# Side-chain swaps in a minibinder against a rhodanese domain-containing protein

The target is a rhodanese domain-containing protein from Mortierellaceae.

Target sequence: MLANTLRLVRLSTSTTTTFAASAARQKSFPALVQEIKATNKDIHYLSPKDLHALKTEKTAAAQPPHVIDVRERHEVHATGTIPGAIVLPRGILERDVAKFIKQSDSRDVVVYCAGGFRSVLAAESLVRLGYGVKGAGEDGSSSSGSGSSPRVWSLDEGMDGWVKNGFQVEKDGKVSK

Starting minibinder: QLSPRERIVANSDFRQAANRLREEEPRRFGSEEEFYRELYRRHGDSERFRAGFRIYLERRAAQ

Every structure and outcome here comes from computer prediction, and none has been measured in the lab.

## Trial 1: Position 5

With serine in place of the binder's Arg5, predicted binding is much weaker. From the first helix, arginine forms a salt bridge with target Asp108 and hydrogen bonds to the backbone of Gly147 and Ser149, despite lying near the positive Arg151. Serine, short and uncharged, only grazes target Leu54. The binder shifts, and its Asp13 loses a salt bridge to Arg151, so the damage seems to spread beyond the swap. The starting design remains the baseline.

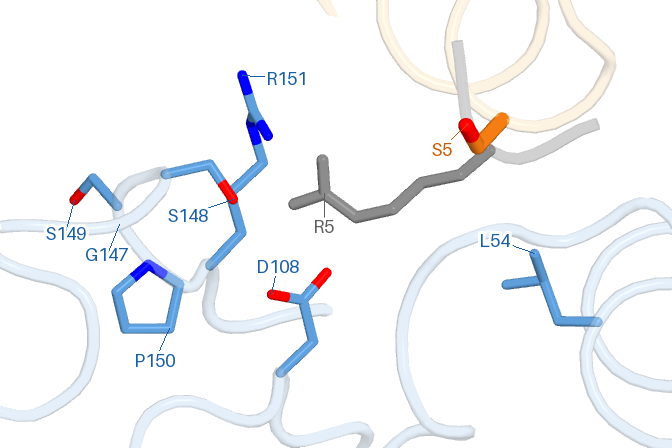
Serine in place of binder Arg5, with the old side chain gray, the new one orange, and target residues, including Asp108, Ser149 and Arg151, blue. Dashes in these pictures mark polar contacts in a single prediction; some don't hold up in repeat predictions, and the text doesn't count them.

## Trial 2: Positions 5, 8 and 13

The binder takes serine in place of Arg5, leucine in place of Ile8 and phenylalanine in place of Asp13, and is predicted to bind far worse. No reliable pose emerges. The swaps remove both charges that pair with target Asp108 and Arg151, and reshape a side chain nestled against Leu46, Asp50, Leu54 and Trp153. Serine alone is already costly, so the other swaps cannot be judged separately.

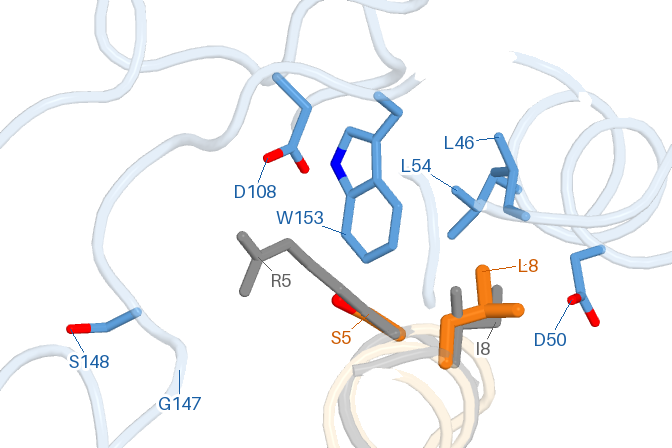
Serine and leucine in place of Arg5 and Ile8, overlaid on the baseline pose near target Leu46, Leu54, Asp108 and Trp153.

## Trial 3: Positions 4, 8 and 19

Arginine in place of Pro4, tryptophan in place of Ile8 and glutamate in place of Asn19 are together predicted to diminish binding sharply. Arg4 turns simple contact with target Glu57 into a salt bridge, and Trp8 keeps isoleucine's partners while adding Pro65. Position 19 trades faint contact with Lys37 and Ala38 for faint contact with Gln34. The binder shifts, perhaps to accommodate tryptophan's bulk, but the contacts do not explain so large a loss.

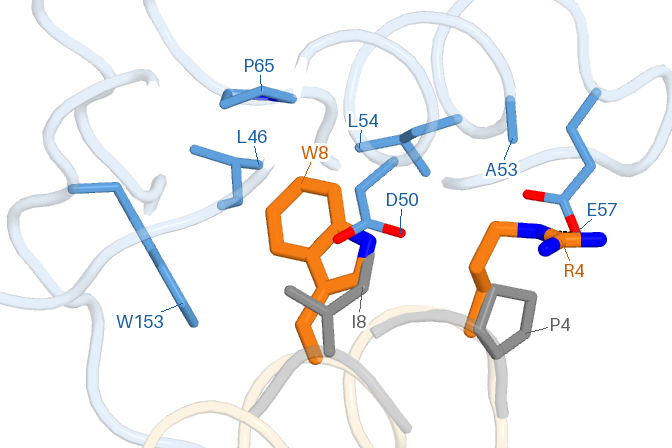
Tryptophan and arginine in place of Ile8 and Pro4, beside target Leu54, Glu57, Pro65 and Trp153.

## Trial 4: Positions 8, 15 and 19

Predicted binding is far weaker with lysine in place of Ile8, alanine in place of Arg15 and methionine in place of Asn19. The binder has no dependable placement. Lysine brings a charge to a largely hydrophobic patch of the target, while alanine cannot keep Arg15's salt bridge to target Asp156. Either could contribute, and methionine's role is unknown.

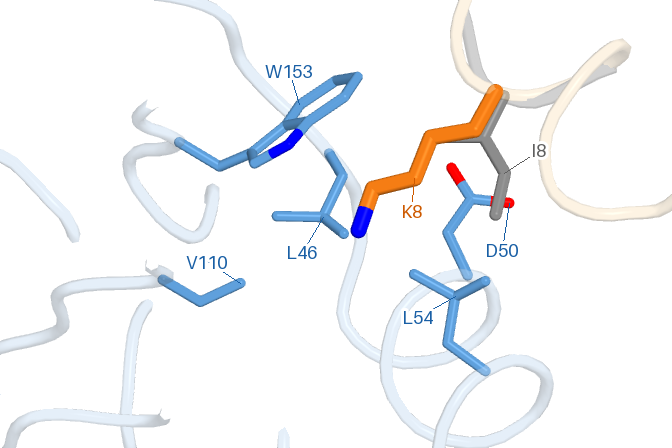
Lysine in place of Ile8, superimposed on the baseline pose among target Leu46, Asp50, Leu54 and Trp153.

## Trial 5: Positions 5, 12 and 15

A variant with valine in place of Arg5, aspartate in place of Ser12 and glutamine in place of Arg15 is predicted to bind worse. It adopts a different pose. Val5 rests against target Leu54, Pro65, Asp108 and Trp153, but cannot form a salt bridge, and Gln15 loses the link to Asp156. Ser12 had touched Trp153 and hydrogen bonded to the Tyr45 backbone; aspartate instead sits by target Asp50, where like charges may repel. The baseline is still the starting design.

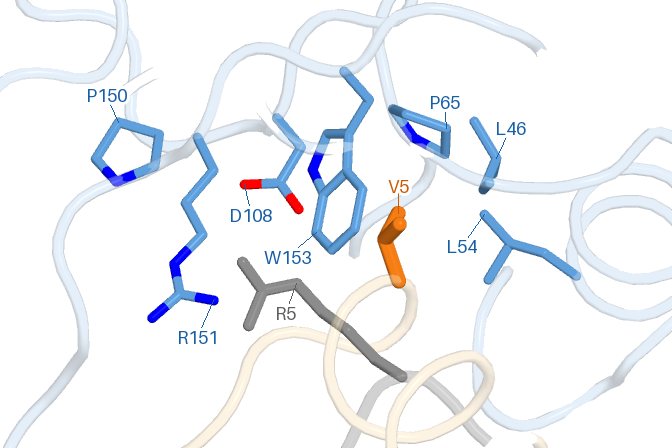
Valine in place of Arg5, near target Leu54, Pro65, Asp108 and Trp153.

## Trial 6: Position 15

Lysine in place of Arg15 is predicted to boost binding. The reason is unclear, since arginine pairs with target Asp156 and lysine has no lasting partner here. As the binder shifts, its Ser12 exchanges a hydrogen bond to the Tyr45 backbone for one to His44, and its Gln16 loses one to the Ile43 backbone. This variant becomes the baseline.

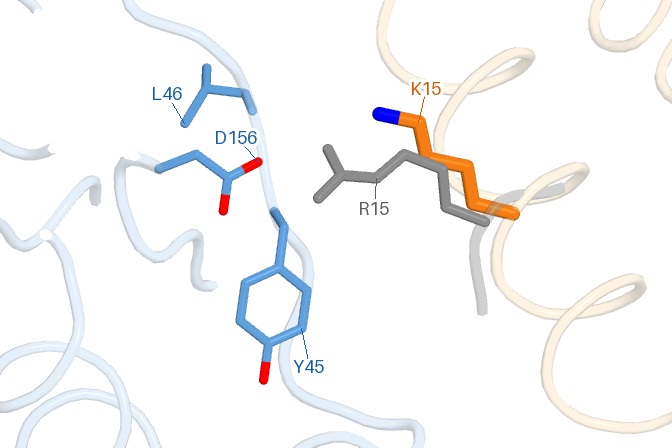
Lysine in place of Arg15, alongside target Tyr45, Leu46 and Asp156.

## Trial 7: Position 13

Valine in place of Asp13 is predicted to be very damaging. Aspartate's salt bridge to target Arg151 disappears, and valine finds nothing steady to touch. Binder Ser12 and Gln16 regain their hydrogen bonds to the target backbone, without rescuing the design. The charge pair appears important to this particular baseline, which keeps Asp13.

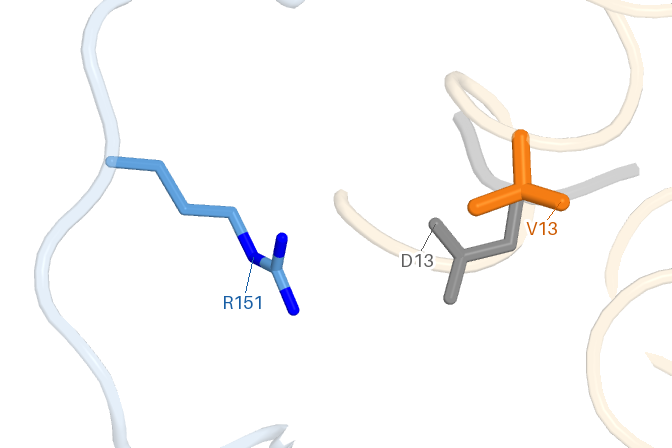
Valine in place of Asp13, opposite target Arg151.

## Trial 8: Position 5

With glutamine in place of Arg5, the binder is predicted to bind much worse. No trustworthy pose is found. In this baseline, arginine lies against target Leu54 as well as engaging Asp108 and the loop backbone. Glutamine can donate hydrogen bonds but is shorter and neutral, which suggests that polarity alone is not enough.

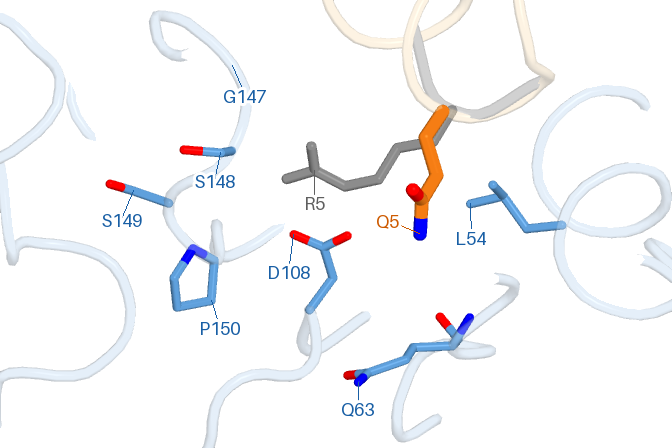
Glutamine in place of Arg5, laid over the baseline pose near target Leu54, Asp108, Gly147 and Ser149.

## Trial 9: Positions 5 and 23

Combining serine in place of Arg5 with arginine in place of Glu23 makes predicted binding far weaker. The complex is again too uncertain to read new contacts from. Glu23 had rested on target Ala38, but losing Arg5 could account for the result, so little can be inferred about reversing the charge at position 23.

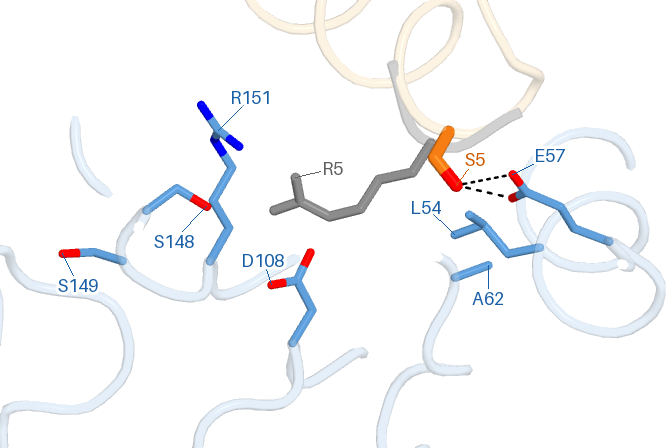
Serine in place of Arg5, with target Leu54, Asp108, Ser149 and Arg151.

## Trial 10: Position 9

Alanine in place of Val9 is predicted to diminish binding. Valine's branched side chain fits against Arg151 and Trp153 on a target strand, whereas alanine hardly reaches them. Binder Arg5 also leaves Leu54. Several polar links return, including a salt bridge from binder Lys15 to Asp156, but apparently do not repay the lost packing. Val9 stays.

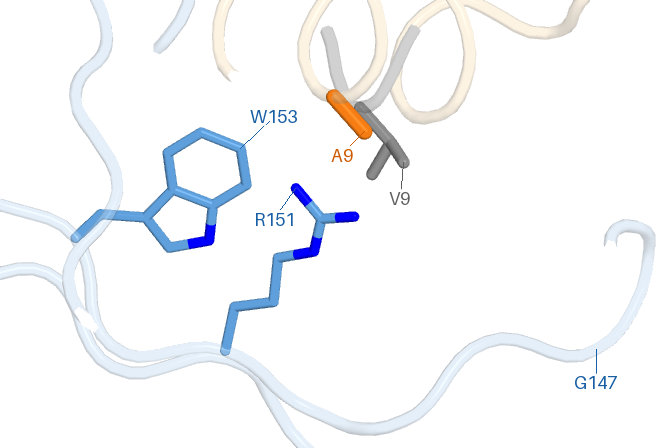
Alanine in place of Val9, facing target Arg151 and Trp153.

## Trial 11: Positions 5, 13 and 48

Lysine in place of Arg5, glutamine in place of Asp13 and threonine in place of Arg48 give much weaker predicted binding. In a shifted pose, Lys5 keeps the salt bridge to target Asp108 but lacks arginine's hydrogen bonds to the loop backbone. Gln13 loses the pairing with Arg151. Position 48, on the third helix, gives up only slight contact with Ser146 and Gly147. The first two losses are likelier causes, though neither is isolated.

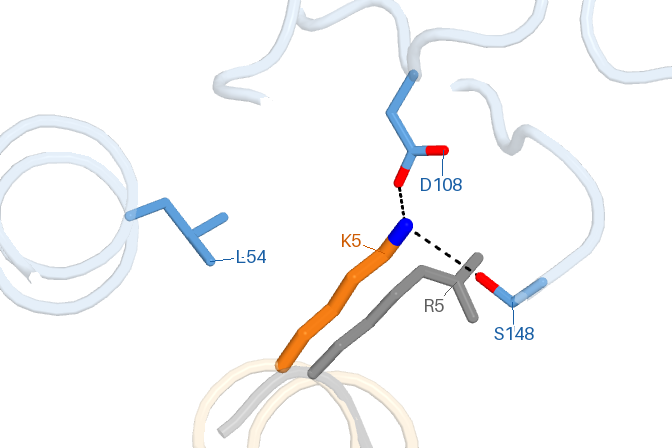
Lysine in place of Arg5 near target Leu54, Asp108 and Ser148, with the old binder overlaid on the new pose.

## Trial 12: Positions 23 and 48

Tyrosine in place of Glu23 and glutamine in place of Arg48 are jointly predicted to be advantageous. Glutamate touched only target Ala38, while tyrosine's ring spreads across Glu35, Ala38 and Thr39 on a target helix. Gln48 has no stable contact. The binder shifts, returning Ser12 from His44 to the Tyr45 backbone. Broader packing is a plausible explanation, but removing either charge could also help. Both swaps enter the baseline.

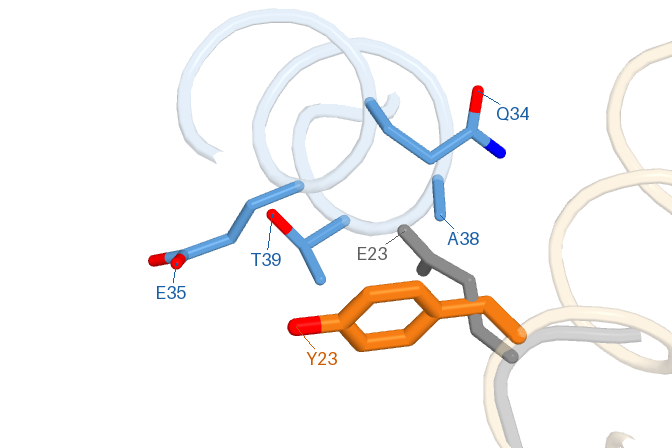
Tyrosine in place of Glu23 by target Glu35, Ala38 and Thr39, with the old binder superimposed on the new pose.

## Trial 13: Position 20

Glutamine in place of Arg20 is predicted to be tolerated, with little change in binding. Arginine's hydrogen bond to the target Thr39 backbone gives way to light contact with Ala38 and Lys41. That bond seems dispensable, but the swap offers no clear gain and is not kept.

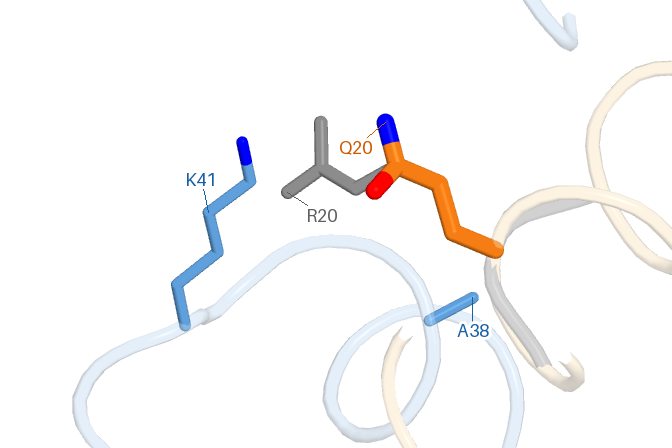
Glutamine in place of Arg20 near target Ala38 and Lys41, with the old binder laid over the new pose.

## Trial 14: Positions 4, 16 and 19

Predicted binding is stronger with threonine in place of Pro4, lysine in place of Gln16 and tryptophan in place of Asn19. Gln16 touched target Lys41 and hydrogen bonded to its backbone. The longer lysine keeps this, adds hydrogen bonds to His44 and the Ile43 backbone, and lies along Ile43 and Tyr45. Trp19 leans on Lys37 and Tyr45, where asparagine merely brushed Ala38.

Thr4 only skims Ala53, Leu54 and proline's partner Glu57, and binder Arg5 loses contact with Leu54. The gain probably comes from positions 16 and 19, although no swap is tested alone. All three join the baseline.

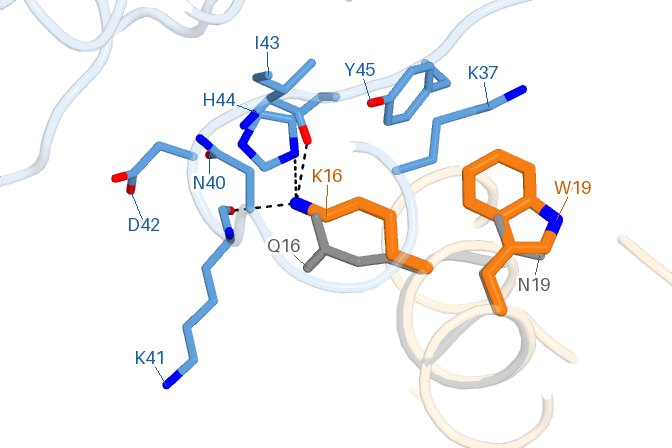
Lysine and tryptophan in place of Gln16 and Asn19 beside target Lys37, Lys41, Ile43, His44 and Tyr45, with the old binder overlaid on the new pose.

## Trial 15: Positions 13, 19 and 60

Valine in place of Asp13, tyrosine in place of Trp19 and lysine in place of Arg60 leave predicted binding about the same. Tyr19 preserves the packing against target Lys37 and Tyr45, and neither residue at position 60 holds a target contact. Binder Lys16 lets go of His44, and Tyr23 of Thr39.

Valine again removes the salt bridge to Arg151, yet without the steep penalty of trial 7. The interface added since then may make that bridge less necessary, or the accompanying swaps may compensate. The baseline is unchanged.

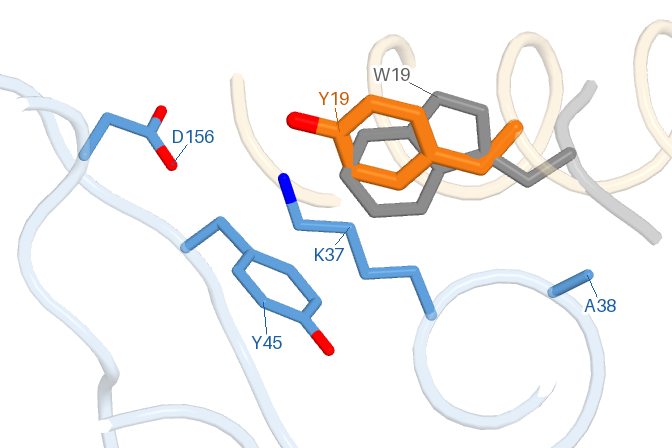
Tyrosine in place of Trp19, near target Lys37, Ala38 and Tyr45.

## Trial 16: Positions 4 and 60

With isoleucine in place of Thr4 and lysine in place of Arg60, the binder is predicted to bind about equally well. Isoleucine settles more closely against target Ala53 and Glu57 than threonine does, while position 60 still has no steady partner. Extra packing here seems to matter little, and neither swap is kept.

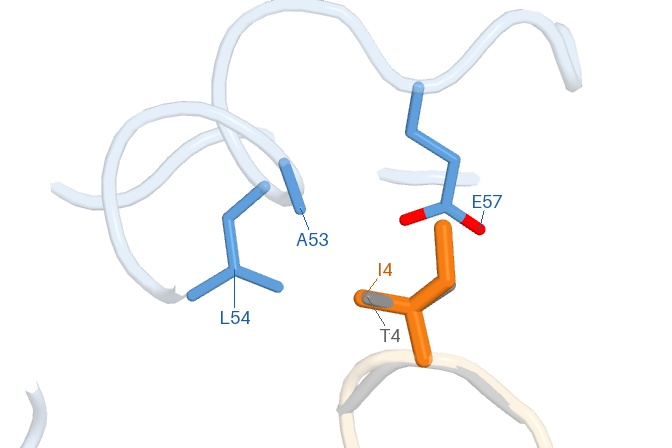
Isoleucine in place of Thr4, next to target Ala53, Leu54 and Glu57.

## The best design

The design from trial 14 is the best overall, with a confidently modelled interface and far stronger predicted binding than the start. It carries Thr4, Lys15, Lys16, Trp19, Tyr23 and Gln48.

Final sequence: QLSTRERIVANSDFKKAAWRLRYEEPRRFGSEEEFYRELYRRHGDSEQFRAGFRIYLERRAAQ

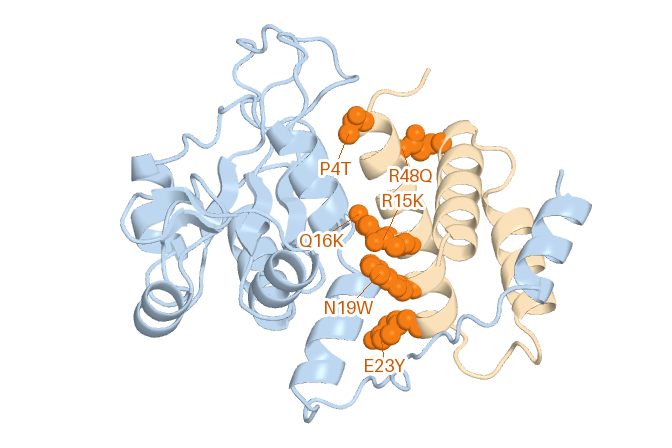
The final complex, with the target pale blue, the binder pale orange and side chains that differ from the start as orange spheres.

## What this target wants

The predictions favor a binder whose first helix carries most of the interface. Position 5 suits arginine, which reaches both target Asp108 and the loop backbone at Ser149; every variant replacing it is predicted to bind worse. Binder Ile8 and Val9 supply hydrophobic packing around target Trp153, while the small Ser12 hydrogen bonds to the Tyr45 backbone. Asp13 complements target Arg151, though its importance depends on the rest of the design.

Further along, the predictions favor lysine at position 15, which pairs with target Asp156 in the final model. Lysine at 16, tryptophan or tyrosine at 19, and tyrosine at 23 extend the interface along the target from Glu35 to Tyr45, though each arrives with other swaps. On the third helix, binder Arg59 pairs with target Asp50 but is never varied. Positions 4, 20 and 60 tolerate some change.

The clearest things to avoid are losing Arg5 and shrinking Val9. Bulk or charge at position 8 and an acid at position 12 also look unfavorable in the predictions, though that evidence comes only from combined swaps.